# Editing a helical minibinder against a ferritin-like protein

Our target is a ferritin-like domain-containing protein from Rhodospirillales: MDEIQQLMIDQLKDAHSAEKQALRGMAKMLKNASSQALKDCIQTHIDQTQKQVERVEQALEMVGGKPGRKVCEAMRGLIEEAQGEMGEHDKGPMMDVLIIAAAQRIEHYEIAAYGTMVTLAKAAGENKLADLLAKTLAEEKDTDGKLTEVAEGEVNPAFISHARGEDEEEEEEPANENRRGGRRRSA

Our starting binder has 66 residues: QSLAEELQEIIDELKIEIEIVFEKAKYYARKGGPEADDMIDELVALYEELEDILVTVEDMYDIAAQ

Predicted starting complex, target first:
């Protein structure tokens, strides 16, 4: 087995572990997210990531490798940080900021990992492998961009307003409280 | 039936169970609510345990198939 094949197998084994860990992490992020835009983004990416696991397995087969026991330590660290932060906070605007921060760190790790594999595959003349992995790279870049859009358009402004005690009633009016039985009631 | 063939059947069954467990976790994650939160935690923990078992059985298969 030449060094090019061995390096590609090792990178794909690491990515396989990383993708499976990301799936578990995103299920918990989705559980803890409050913003619907954030939930939709995470939900879409969970479905993509399930297919990306299959795609890494296909890539491994193409290069004569298979999944193994290797654990991606970088992704384990990212997931552990995310889980710790979610466990220390209530659901709400701050939690959503923390979820996006964790998710974007995950995406950038994957962008770097797949970027390395795509360029290496191209240099080796493995164009089918490069095209397969480039699909995942594009999906990770797209998800990262969407997370930035959600952060800038909704999540960050909501957190800043919440943290400052600035409840602007531009989108939530007293009528919403009246629909829940009108007057204040304790549960 | 050889040991490798028996291990392959176990691998196939584990993969089915792993998929079922994660699909349930996805369902509850989309549904939401406090009951769903507890179910997701349990299902993710079970998913992780089944994945660890699968890796072990796949290693056993590799040895048996040599």

The site is largely helical and rich in positive charge. Binder helix 1 lies against target L23, L30, Q43, I46, D47 and Q50. Helix 2 presents acidic side chains to target K20, R24 and K31, and to K66, R69 and K91 in loops. Every structure and change in binding we discuss comes from computation, not measurement.

## Trial 1: V44L, D52E, I53T, D59E

Together, these edits seem to enhance predicted affinity greatly. Binder L44 keeps valine's contacts with target R24 and K28 and also reaches A27, so the longer hydrophobic side chain may fill this spot better. Binder E59 preserves the salt bridge to target R69, while positions 52 and 53 make no lasting contact. We cannot divide the credit, and all four edits enter the running best.

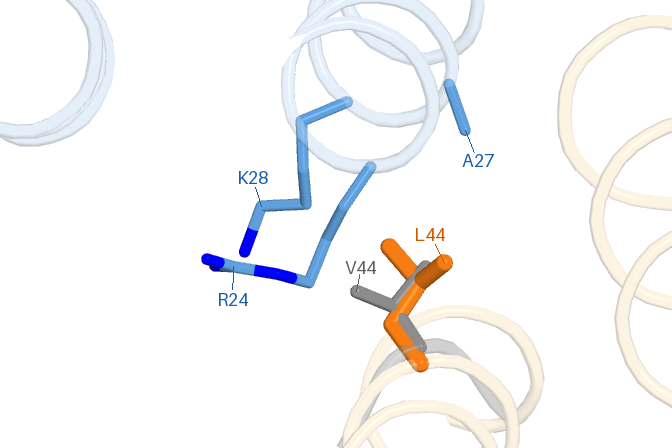
V44L beside target R24, A27 and K28, with the old side chain gray, the new one orange and the target's residues blue. Each close-up shows one of several predicted models, with close polar atoms joined by dashes; a bond that most other predictions lack is treated as absent in the text.

## Trial 2: R30K, D37S, E48R, E59D

In the model, this variant engages the target far less strongly than the running best does. Binder positions 30 and 37 lose their salt bridges to target D40 and K91, respectively. Binder R48 puts a positive charge beside target R24, replacing attraction with likely repulsion, although D59 still pairs with target R69. We keep none of these edits.

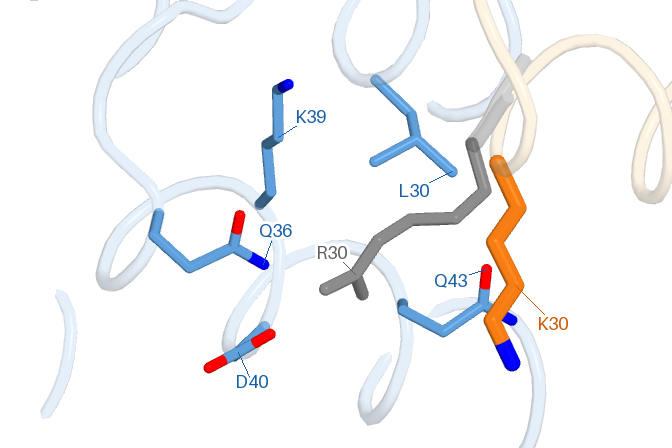
R30K near target L30, D40 and Q43.

## Trial 3: E48K, D62S

This variant's predicted affinity sinks below the running best. Again binder position 48 brings a like charge to target R24, and binder S62 offers target K66 a hydrogen bond in place of a salt bridge. Either lost charge pair could be responsible, and both glutamate and aspartate stay.

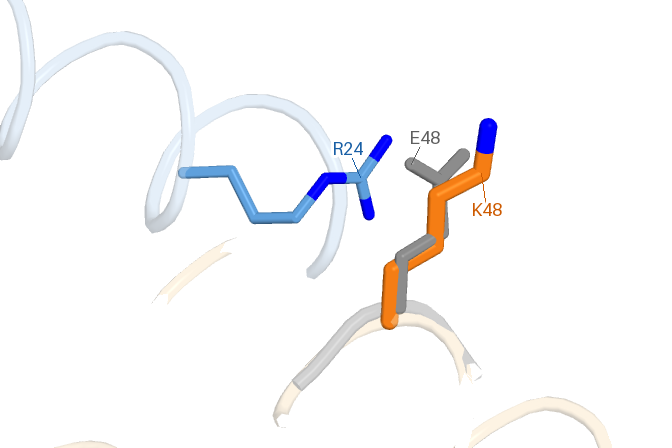
E48K beside target R24.

## Trial 4: L44A, E59Q

Should the binder carry these edits, its affinity is expected to fall sharply. The model cannot place the variant reliably, so we reason from the old contacts. Alanine shortens the binder's reach toward target R24, A27 and K28, and glutamine removes the charge that pairs with target R69. Both edits are dropped.

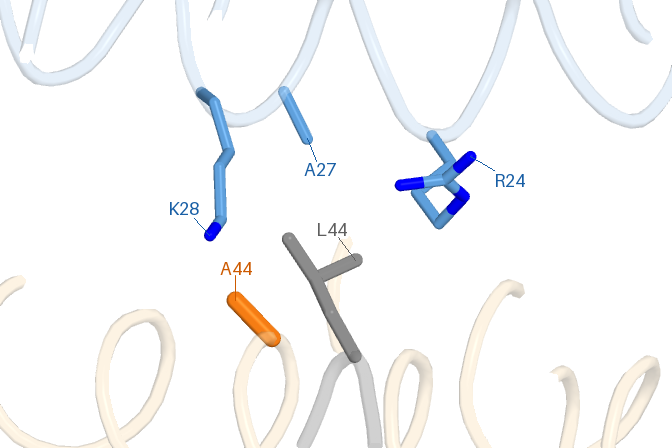
L44A with target R24, A27 and K28.

## Trial 5: Y47R, E59M

Swapped into the running best, these changes severely impair predicted binding, and the binder's position becomes uncertain. Binder Y47 only grazes target K20 and L23, but arginine would add positive charge near that lysine. Methionine cannot replace binder E59's salt bridge to target R69. Neither edit stays.

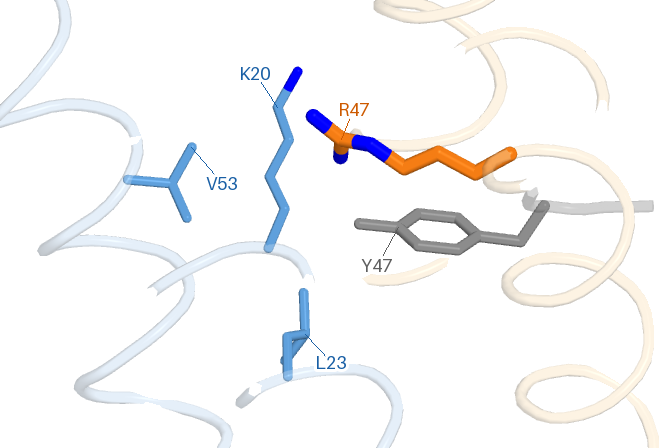
Y47R near target K20, L23 and V53.

## Trial 6: A29K, M39I, V55T, E59D

Incorporating these edits is predicted to reduce affinity greatly, leaving no dependable binding geometry. Binder A29 sits against target L30 and K31, where lysine may be too large and carry an unwelcome charge. Threonine adds polarity at binder position 55, and aspartate shortens position 59, both beside target R69. Binder M39 has no stable contact to lose. We discard the set.

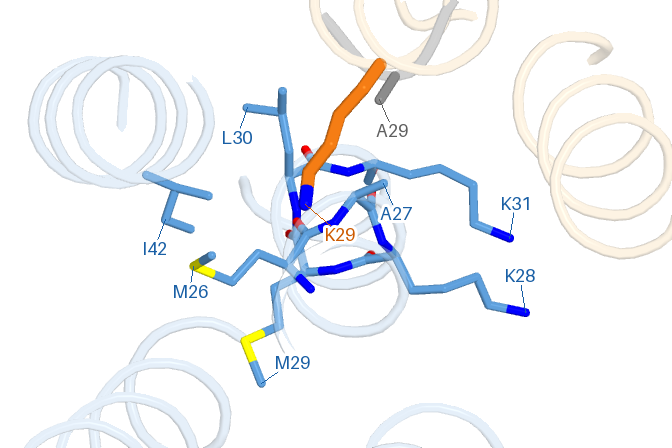
A29K laid onto the earlier design's pose, near target A27, L30 and K31.

## Trial 7: A25V, R30Y

This pair seems to enhance modelled affinity. Binder Y30 gives up arginine's salt bridge to target D40, but rests against L30, K39 and Q43 and hydrogen-bonds to Q36, D40 and, through a backbone contact, K39. A broad ring with a polar tip plausibly suits this mixed surface, although binder V25, which brushes target A27, may contribute too.

Elsewhere, binder E52 gains a salt bridge to target R69, while binder E23 loses its bond to target Q50 and binder L44 its contact with target A27. Both edits join the running best.

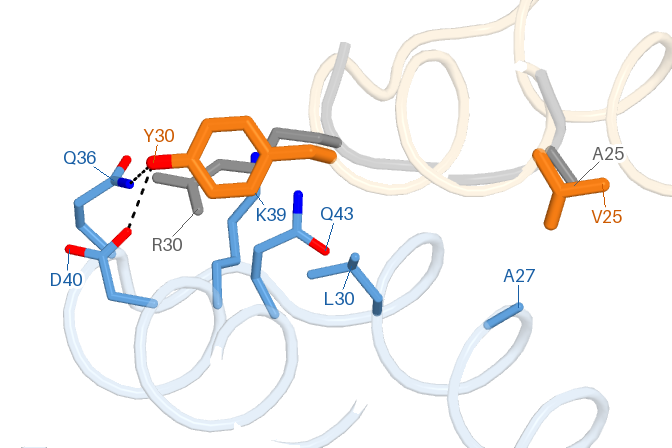
R30Y and A25V with target A27, L30, Q36, K39, D40 and Q43.

## Trial 8: I40A, V55L

This variant is computed to engage the target more strongly than the running best does. Binder A40 largely withdraws from target K31, while binder D41 now nestles against that lysine and binder L44 regains target A27. Binder L55, like the valine before it, leans on target R69. Less bulk at 40 and more reach at 55 may seat the helix better, and we carry both forward.

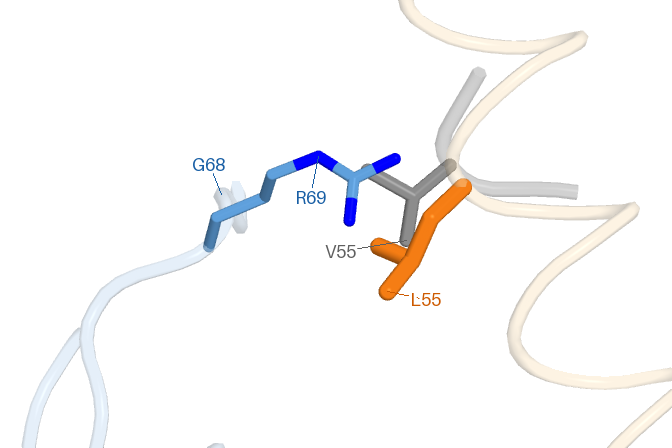
V55L beside target G68 and R69.

## Trial 9: E23Q, A29P

The variant's predicted affinity sinks far below the running best, and the binder adopts a different pose. Binder position 23 loses its hydrogen bond to target Q50, and position 29 leaves target L30 and K31. Proline disrupts helical hydrogen bonding, which may explain the shift. We reject the pair.

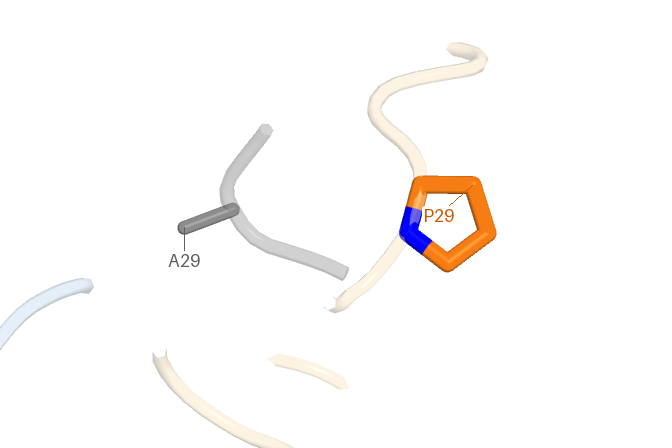
A29P with the old binder laid onto the new pose, and no target residue close enough to draw.

## Trial 10: K26E, E48Y

Should the binder carry this pair, its computed affinity falls steeply, with no trustworthy pose. Binder K26 contacts target I46, hydrogen-bonds to Q50 and forms a salt bridge with D47, which glutamate would likely repel. Tyrosine removes the charge by which binder E48 pairs with target R24. The running best stands.

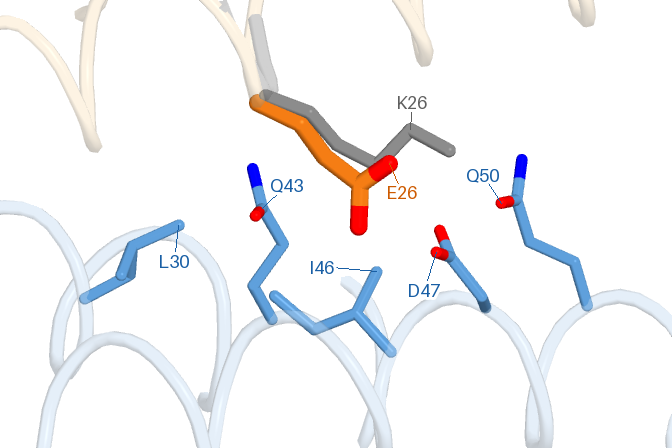
K26E laid onto the earlier design's pose, near target I46, D47 and Q50.

## Trial 11: K26R, Y47Q

Swapped into the running best, these changes greatly impair modelled binding. Yet binder R26 retains lysine's partners and adds hydrogen bonds to target Q43, and binder Q47 still contacts target R24. The visible losses lie elsewhere, as binder L44 leaves target A27 and binder E48 loses its salt bridge to target R24. These may outweigh the new bonds, and we keep neither edit.

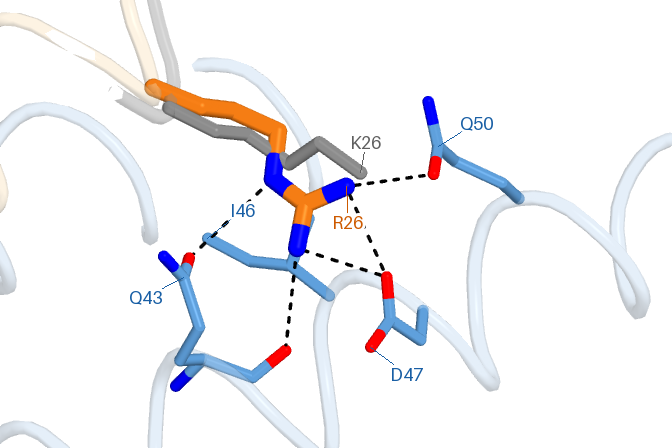
K26R with target Q43, I46, D47 and Q50.

## Trial 12: A29K, D37N

Incorporating this pair is expected to reduce affinity sharply, and the model finds no convincing placement. Lysine at binder position 29 again risks crowding target L30 and K31. Asparagine keeps roughly the shape of binder D37 but lacks the charge that pairs with target K91. Both are set aside.

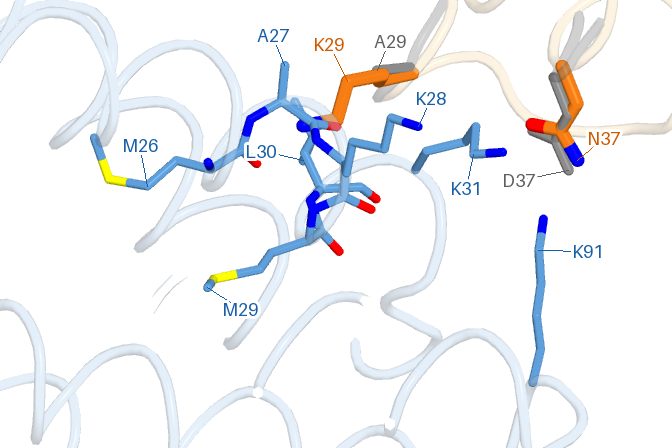
A29K and D37N laid onto the earlier design's pose, near target L30, K31 and K91.

## Trial 13: F22W, Y30R, A40G, L55Q

These edits seem to diminish predicted affinity greatly. Binder W22 gains a hydrogen bond to target Q50 but loses I46. Binder R30 restores the salt bridge to target D40 at the cost of tyrosine's hydrogen bonds. Binder G40 leaves target K31 and may loosen the helix, while binder Q55 adds a bond to the backbone of target G68. Close contacts with target K20, A27 and K31 are lost elsewhere, and we decline the set.

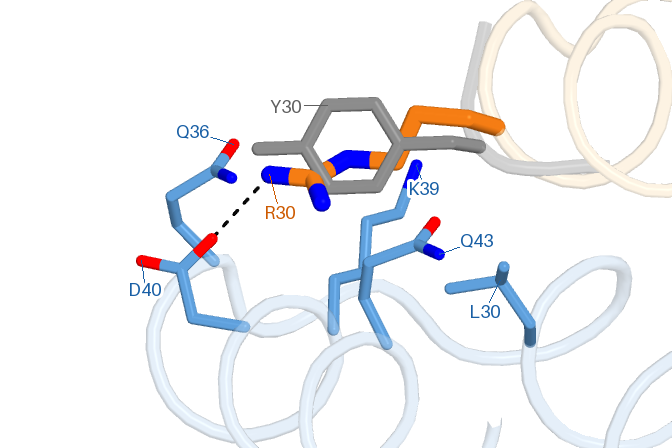
Y30R with target L30, Q36, K39, D40 and Q43.

## Trial 14: E51R, E52Y

As modelled, this variant engages the target much less strongly than the running best does. Binder R51 confronts target K20 with a like charge where glutamate makes a salt bridge. Binder Y52 abandons the bridge to target R69, and binder T56 loses its hydrogen bond there too. Poorer charge matching is a plausible cause, and both glutamates stay.

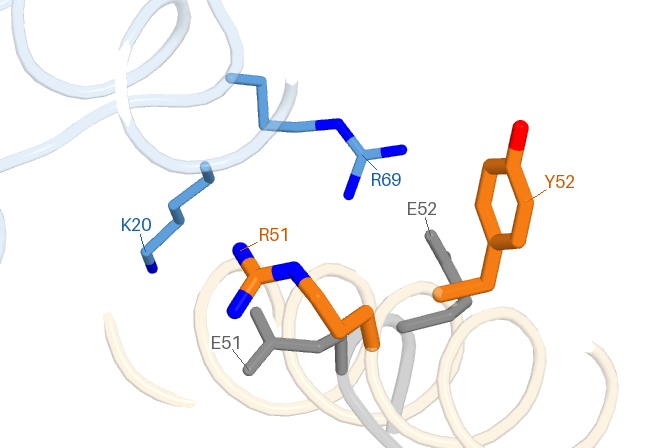
E51R and E52Y with target K20 and R69.

## Trial 15: D37Q, D62H

This variant's computed affinity drops below the running best. Binder Q37 hydrogen-bonds to the backbone of target K31, and binder H62 rests against target K66, but the salt bridges to target K91 and K66 disappear. Contact alone apparently does not compensate, so we retain both aspartates.

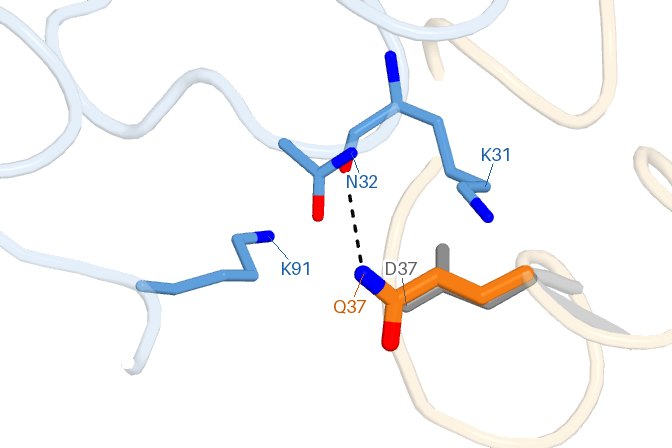
D37Q near target K31, N32 and K91.

## Trial 16: K26W, A29W, L44Y, E48W

Should the binder carry these aromatics, its affinity is predicted to fall steeply, and its pose is unresolved. The edits at 26 and 48 remove the charges that pair with target D47 and R24. Large rings at 29 and 44 may crowd the target helix around A27 and L30. None is adopted.

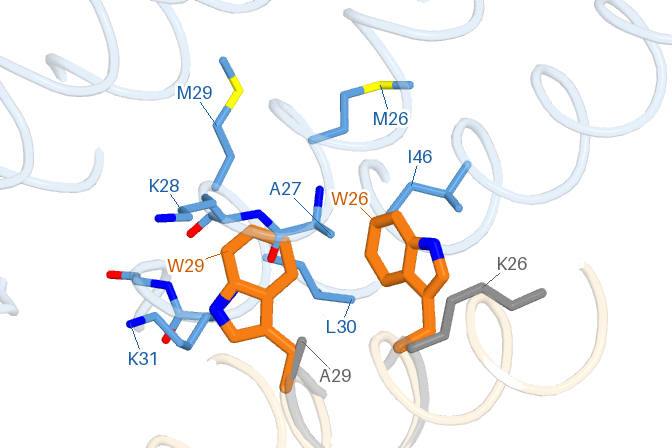
K26W and A29W laid onto the earlier design's pose, near target L30, K31 and I46.

## Trial 17: Y30N, D37Y, D41I, E48Q

Swapped into the running best, these changes badly impair predicted binding and leave the placement in doubt. Asparagine lacks the broad surface of binder Y30, and the other edits remove acids that pair with target K91, K31 and R24. We leave these out too.

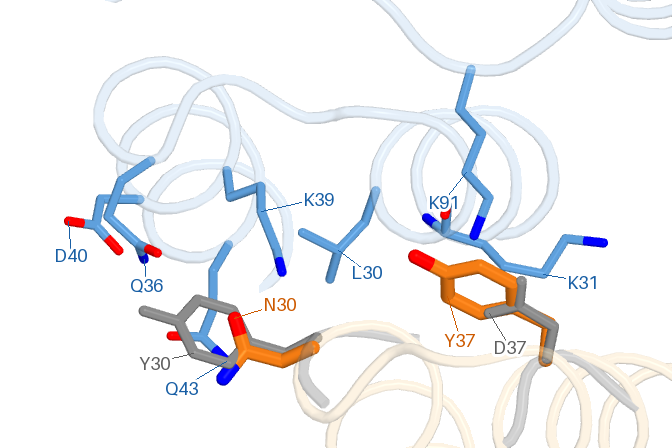
Y30N and D37Y laid onto the earlier design's pose, near target L30, K31, D40 and K91.

## What this target wants

The best design overall comes from trial 8 and carries A25V, R30Y, I40A, V44L, D52E, I53T, V55L and D59E. Its interface is confidently modelled, and it is predicted to bind far better than the start.

Its sequence is: QSLAEELQEIIDELKIEIEIVFEKVKYYAYKGGPEADDMADELLALYEELEETLLTVEEMYDIAAQ

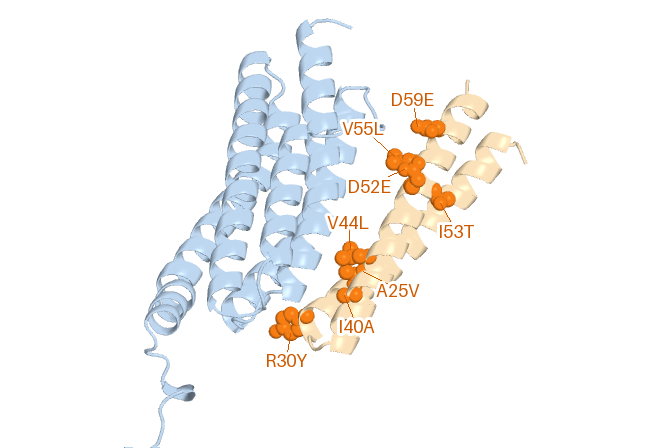
The final complex, with the target pale blue, the binder pale orange and side chains that differ from the start as orange spheres.

Because the edits come in groups, each preference here is an inference. On binder helix 2, the predictions favor acids facing the target's positive charges: D37 for K91, D41 for K31, E48 for R24, E51 for K20, E52 and E59 for R69, and D62 for K66. Among these acids, they favor a small alanine at 40, leucines at 44 and 55, and tyrosine at 47.

On binder helix 1, they favor F22 against target L23, A27 and I46, E23 toward target Q50, and lysine at 26 for target D47. Position 29 appears to need a small residue, and position 30 a tyrosine that can both cover the surface and hydrogen-bond.

The predictions argue against neutralizing or reversing the paired charges, and against bulk or proline at binder position 29. They also warn us that a new hydrogen bond is a poor trade when established contacts are lost with it.